# Designing an antibody Fv against RsfS

The surface this antibody covers is a patch of helices, strands and loops on RsfS, a ribosomal silencing factor from Thermotogota. It is rich in acidic side chains, with basic, aromatic and aliphatic ones among them.

The target sequence: MDGNIREIVKILYDKEAADIVLLDVSEVSNLTSYFVIATANSDPHMEALRDGILDFLEKHNVPVIYYDKGKGYDWMVIDCGYFIVHIFSNRGREFYALEDLWLNAKRYDVEEIISL

The starting Fv: VH: DVQLQESGPSLVKPSQTLSLTCSVTGDSVSNGAWSWIRKFPGNRLEYMGYVDYSGRTVYNPSLKSRISITRDTSKNQYYLDLNSVTTEDTATYYCANLSRAYWGQGTLVTVSA VL: DIVLTQSPATLSVTPGNSVSLSCRASQSIRYNLHWYQQKSHESPRLLIKYARQRVSGIPSRFRGRGRGTRFRLSINSVETEDFGMYFCQQRPSRPKTFGGGTKLEIK

All structures and effects on binding described here come from computation, not experiment. Numbering runs sequentially along each chain, without an antibody scheme. Binder residues are marked VH or VL, and unmarked residues belong to RsfS. Each variant is made from, and compared with, the baseline, meaning the best design so far.

1. VL Gln53, in CDR-L2, rests against Arg107 and hydrogen-bonds to its backbone. True or false: changing VL Gln53 to Met leaves binding about the same? False; predicted binding is far worse, and the variant cannot be placed reliably on the target. The likely reason is that methionine has no side-chain amide to make that hydrogen bond.

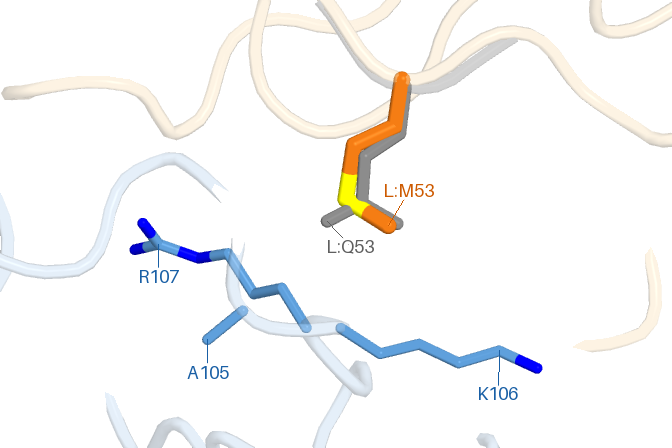
VL Gln53 to Met, overlaid on the baseline pose, with the old side chain gray, the new one orange, and target Ala105, Lys106 and Arg107 blue. Throughout, dashed lines are the polar contacts of just the one model drawn; the description keeps to bonds found in a majority of the models.

2. VL Lys49, a framework residue, forms a salt bridge with Glu112. Does VL Lys49 to Gly leave affinity intact? Yes, predicted affinity holds, though without a gain the baseline stays. Glycine makes no lasting contact with the target, which suggests that this salt bridge contributes little.

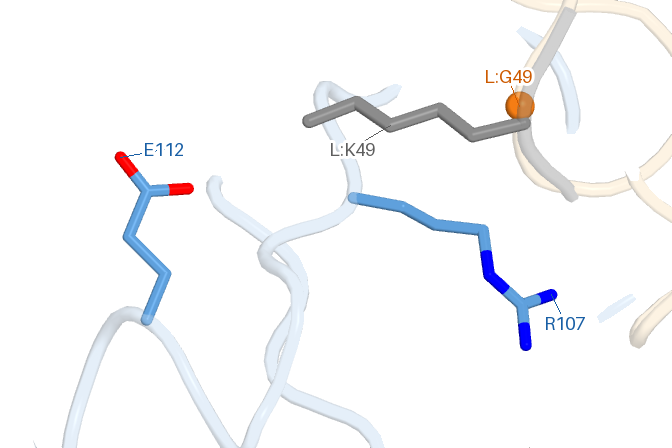
VL Lys49 to Gly, with target Arg107 and Glu112.

3. In CDR-H1, VH Gly32 grazes Ile114 and Ser115; in CDR-H2, VH Asp52 lies against Tyr13 and hydrogen-bonds to it; and VL Lys49 pairs with Glu112. Does combining VH Gly32 to Gln, VH Asp52 to Ala and VL Lys49 to Ser strengthen binding? No, modelled binding becomes far weaker, and no dependable complex emerges. Since removing the lysine alone is tolerated, suspicion falls on the VH substitutions, but they cannot be separated.

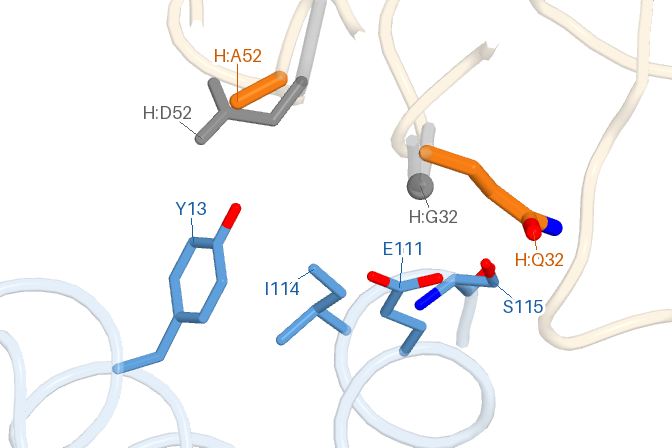
VH Gly32 to Gln and VH Asp52 to Ala, overlaid on the baseline pose, with target Tyr13, Glu111, Ile114 and Ser115.

4. VL Tyr31, in CDR-L1, sits against Glu99, Asp100, Leu103 and Arg107, with a hydrogen bond to Asp100. What would you anticipate from VL Tyr31 to Gln? Essentially no change is predicted, so the tyrosine stays. Glutamine keeps only the Leu103 contact, and VL Asn32 loses its hydrogen bond to Asp19. The lost contacts apparently bring little net benefit.

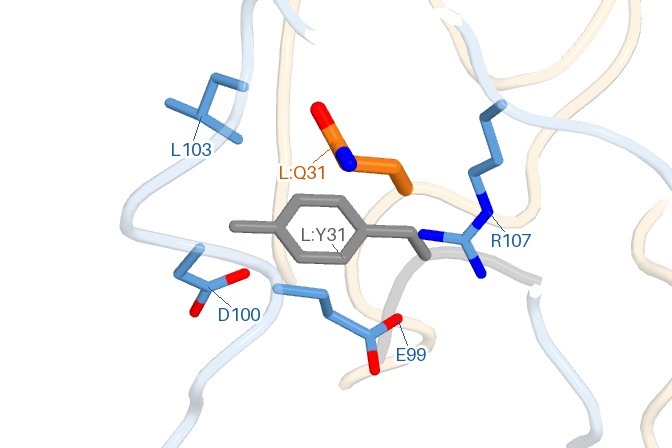
VL Tyr31 to Gln, with target Glu99, Asp100, Leu103 and Arg107.

5. VH Ala33, in CDR-H1, only just reaches Ser115. Does the VH Ala33 to Phe variant bind less or more avidly than the baseline? More avidly, by prediction, and it becomes the new baseline. The ring settles against Tyr13, Glu111 and Ile114. Burying this surface probably outweighs the hydrogen bond lost between VH Ser99 and the Glu111 backbone.

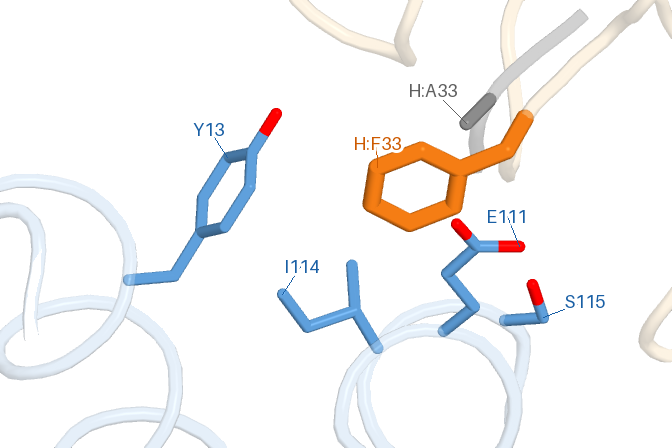
VH Ala33 to Phe, with target Tyr13, Glu111, Ile114 and Ser115.

6. VL Arg52, in CDR-L2, brushes Leu103. Would VL Arg52 to Lys tighten or loosen the grip? Neither, the prediction suggests, and the baseline stands. Lysine finds no stable partner, and VL Tyr31 slips away from Glu99. Exchanging one positive side chain for another at the rim presumably changes little that matters.

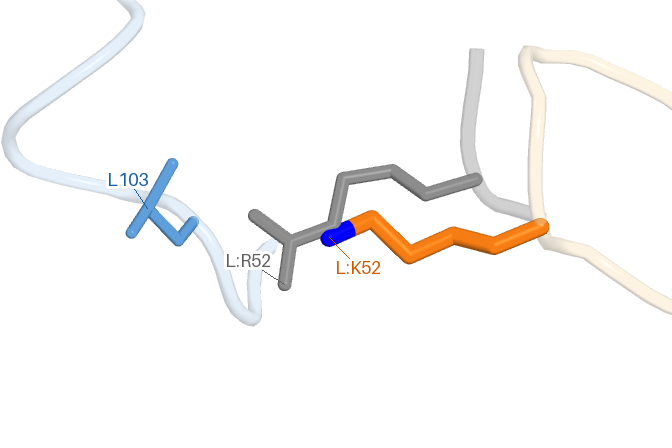
VL Arg52 to Lys, with target Leu103.

7. VH Arg100, in CDR-H3, hydrogen-bonds to the Ser115 backbone; VL Tyr31 contacts Glu99, Asp100, Leu103 and Arg107; and VL Pro92, in CDR-L3, has no regular partner. True or false: a variant with VH Arg100 to Asn, VL Tyr31 to Glu and VL Pro92 to Lys binds about as well as the baseline? False; it is predicted to bind better, and all three substitutions carry forward. VL Glu31 forms a salt bridge with Arg107, despite lying near the like charges of Glu99 and Asp100. VH Asn100 skims Ser115, VL Lys92 skims Asp19 and Glu94, and VL Asn32 loses its hydrogen bond to Asp19. The new bridge may help, but the credit belongs to the set.

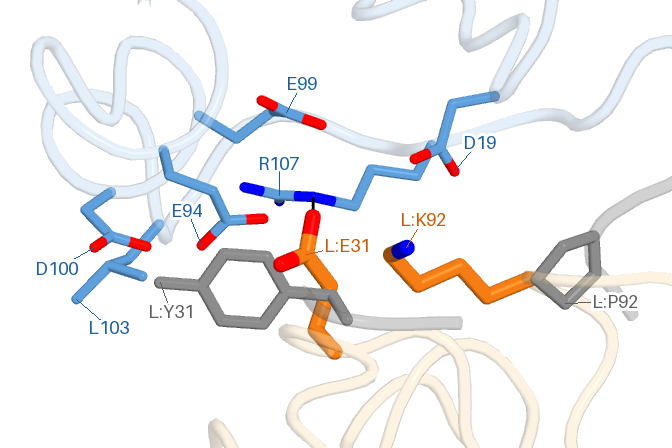
VL Tyr31 to Glu and VL Pro92 to Lys, with target Asp19, Glu94, Glu99, Asp100, Leu103 and Arg107.

8. VH Asp52 still touches Tyr13 and hydrogen-bonds to it. Does affinity survive VH Asp52 to Arg? No, computed affinity drops sharply, leaving no trustworthy picture of the complex. A long, positive side chain probably fits poorly where a short carboxylate can accept a hydrogen bond.

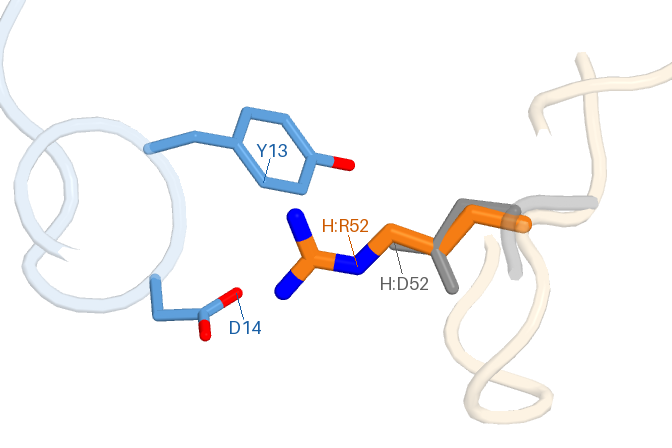
VH Asp52 to Arg, overlaid on the baseline pose, with target Tyr13 and Asp14.

9. Return to VL Lys49 and its salt bridge with Glu112. Does VL Lys49 to Trp strengthen binding? No, predicted binding is far weaker, and the Fv's placement becomes uncertain. Glycine gives up the same bridge harmlessly, so the likelier trouble is a bulky indole crowding the interface or the neighbouring loops.

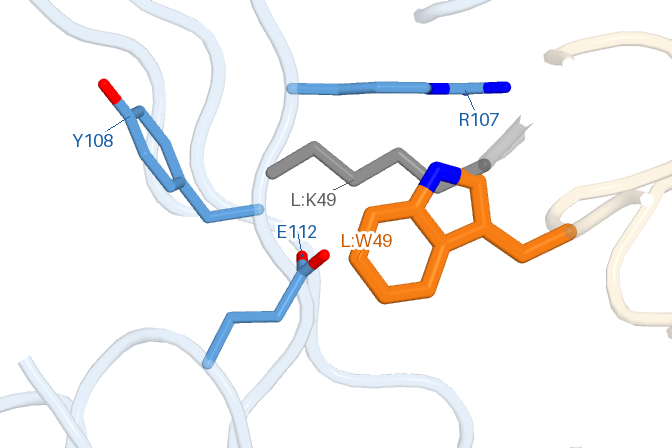
VL Lys49 to Trp, with target Arg107, Tyr108 and Glu112.

10. VH Tyr50, in CDR-H2, hydrogen-bonds to Tyr13. If you tried VH Tyr50 to Thr, what would you expect? Computed binding is essentially unchanged, and the baseline is kept. The shorter threonine makes no consistent contact, so this hydrogen bond seems dispensable, perhaps because other VH residues also hold Tyr13.

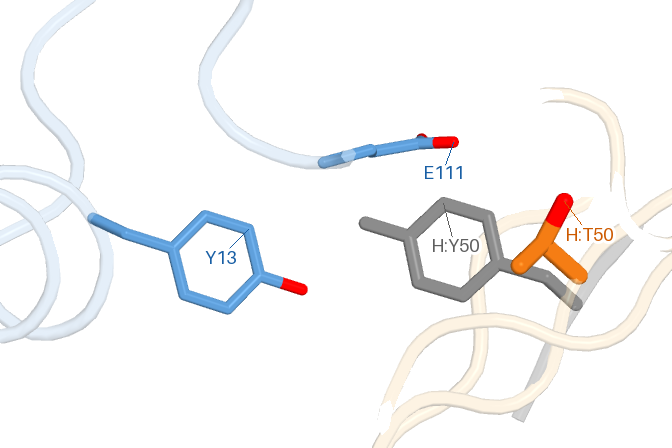
VH Tyr50 to Thr, with target Tyr13 and Glu111.

11. VH Asp52 holds Tyr13, VL Glu31 pairs with Arg107, and VL Lys92 lightly meets Asp19 and Glu94. With VH Asp52 to Lys, VL Glu31 to Gln and VL Lys92 to Arg, does the Fv bind less or more avidly? Far less avidly in the model, which yields no reliable arrangement. The VH substitution is the natural suspect, given how arginine fares there, although neutralising VL Glu31 may also contribute.

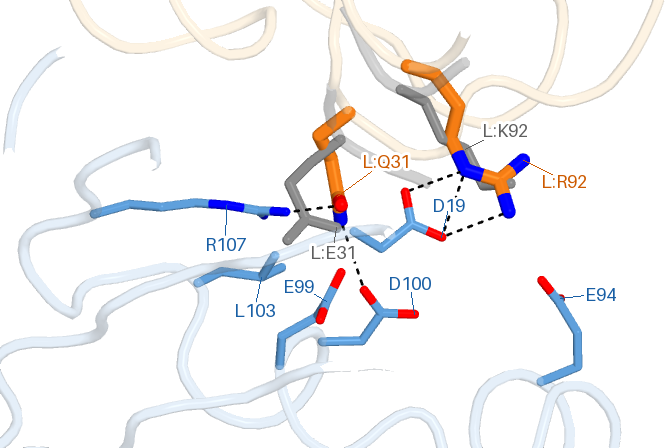
VL Glu31 to Gln and VL Lys92 to Arg, with target Asp19, Glu94, Glu99, Asp100, Leu103 and Arg107.

12. VH Phe33 presses on Tyr13, Glu111 and Ile114; VH Ser99, in CDR-H3, lies against Glu111 and Glu112 and hydrogen-bonds to Ser115; and VL Ser93, in CDR-L3, has no lasting contact. Would VH Phe33 to Ile, VH Ser99 to Ala and VL Ser93 to Lys together tighten or loosen the grip? They are predicted to loosen it greatly. VH Ile33 reaches only Glu111, VH Ala99 keeps both glutamates, and VL Lys93 finds no partner. VL Arg30 also loses its salt bridge to Asp19, and VL Gln53 its bond to the Arg107 backbone. Losing the ring is a plausible cause, though not an isolated one.

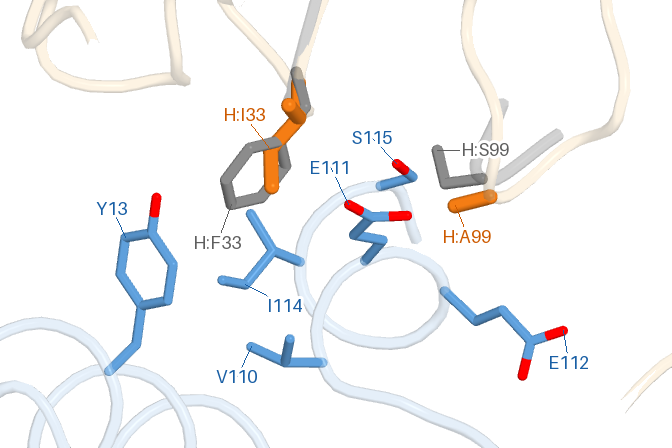
VH Phe33 to Ile and VH Ser99 to Ala, with target Tyr13, Val110, Glu111, Glu112, Ile114 and Ser115.

13. Again VH Phe33 covers Tyr13, Glu111 and Ile114, while VH Ser54, in CDR-H2, has no stable contact and VH Asn100 grazes Ser115. True or false: VH Phe33 to Ile, VH Ser54 to Lys and VH Asn100 to Arg together leave binding about equal? False; predicted binding is worse. Yet VH Lys54 gains a salt bridge with Asp14, VH Arg100 leans on Ser115, and VH Ser99 regains its bond to the Glu111 backbone. VH Ile33 touches Tyr13 and Glu111 but misses Ile114, suggesting that the added polar contacts cannot make up for the ring.

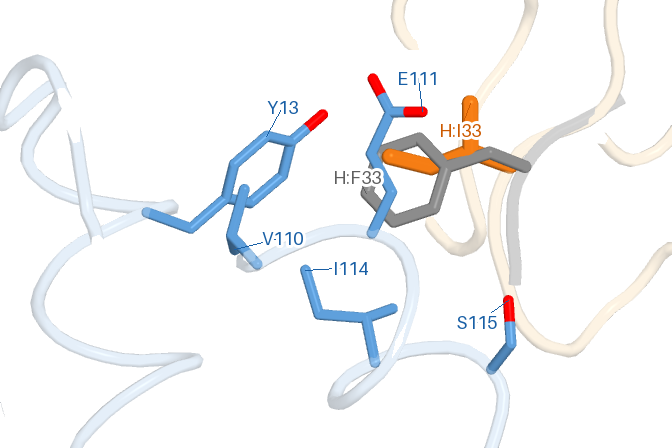
VH Phe33 to Ile, with target Tyr13, Val110, Glu111, Ile114 and Ser115.

14. VH Ser99 rests on Glu111 and Glu112 and hydrogen-bonds to Ser115. Does VH Ser99 to Ala, on its own, leave affinity as it is? No, predicted affinity actually increases, making this the new baseline. Alanine loses the hydrogen bond but stays against both glutamates, and VL Arg30 gains packing against Glu99. Perhaps a methyl group costs less to bury here than a hydroxyl. The decline in variant 12 therefore probably stems from its other substitutions, or from the combination.

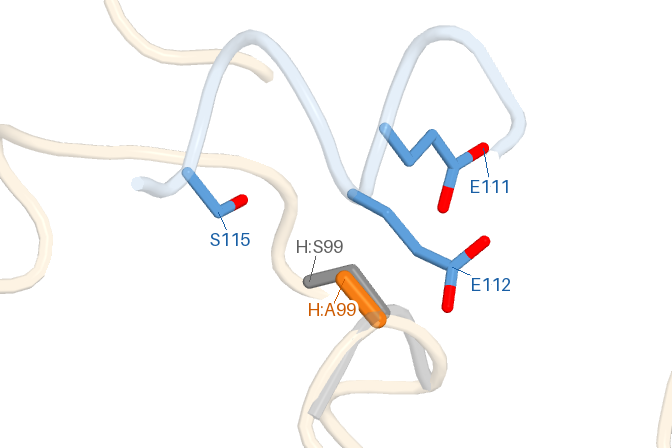
VH Ser99 to Ala, with target Glu111, Glu112 and Ser115.

15. VH Asn100 brushes Ser115, its CDR-H3 neighbour VH Ala101 has no regular contact, and VL Glu31 bridges to Arg107. Do VH Asn100 to Arg, VH Ala101 to Asp and VL Glu31 to Tyr together strengthen binding? No, modelled binding stays about the same, and the baseline remains. VH Arg100 only skims Ser115, and VH Asp101 finds no target partner. VL Tyr31 lies against Glu99, Leu103 and Arg107 and hydrogen-bonds to Asp100. Elsewhere, VH Tyr53 gains contact with Lys10, and VL Arg30 loses its packing against Glu99. These exchanges may cancel, which cautions against crediting the salt bridge alone in variant 7.

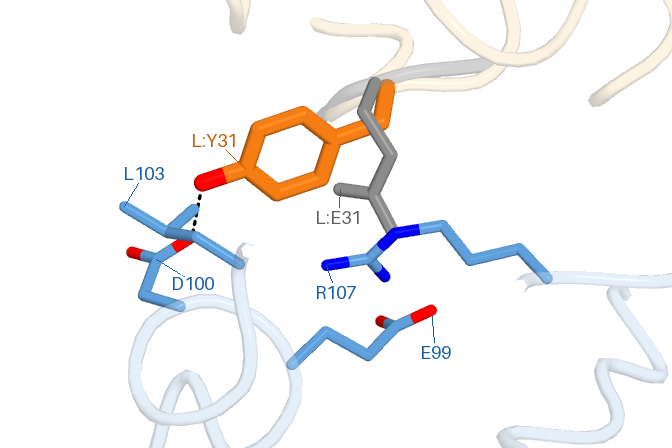
VL Glu31 to Tyr, with target Glu99, Asp100, Leu103 and Arg107.

The best design overall is variant 14: VH: DVQLQESGPSLVKPSQTLSLTCSVTGDSVSNGFWSWIRKFPGNRLEYMGYVDYSGRTVYNPSLKSRISITRDTSKNQYYLDLNSVTTEDTATYYCANLANAYWGQGTLVTVSA VL: DIVLTQSPATLSVTPGNSVSLSCRASQSIRENLHWYQQKSHESPRLLIKYARQRVSGIPSRFRGRGRGTRFRLSINSVETEDFGMYFCQQRKSRPKTFGGGTKLEIK

It carries VH Ala33 to Phe, VH Ser99 to Ala, VH Arg100 to Asn, VL Tyr31 to Glu and VL Pro92 to Lys. It is predicted to bind far better than the starting Fv, and its interface is modelled with confidence.

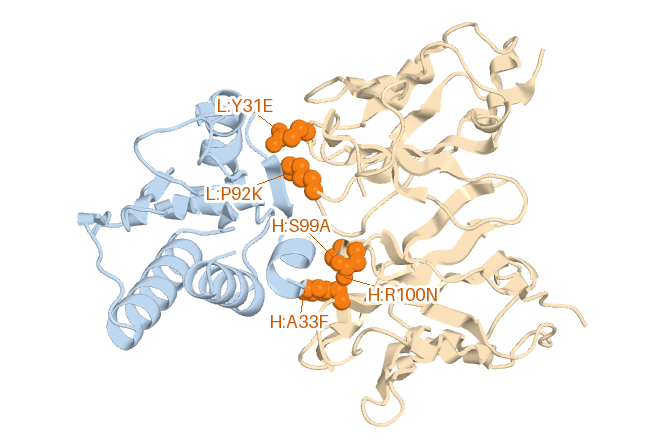
The whole final complex, with RsfS pale blue, the Fv pale orange, and side chains that differ from the start as orange spheres.

So what does RsfS want from a binder? The predictions favour an aromatic ring at VH position 33, against Tyr13, Glu111 and Ile114, and a small nonpolar residue at VH position 99. They favour keeping VL Gln53, which hydrogen-bonds to the Arg107 backbone, and the short, acidic VH Asp52 beside Tyr13.

In the modelled complex, positive side chains meet much of the acidic surface: VH Arg56 pairs with Asp14, VL Arg30 with Asp19, Glu94 and Glu99, VL Arg67 with Asp100, VL Arg91 with Asp109, and VL Lys96 with Glu111. None of these is varied, so their individual worth is unknown. VH position 50 and VL positions 31 and 52 appear to allow some latitude.

The predictions argue against long basic residues at VH position 52, tryptophan at VL position 49, methionine at VL position 53 and, probably, isoleucine at VH position 33. On this surface, they tend to reward a well-fitting side chain more than an extra polar contact.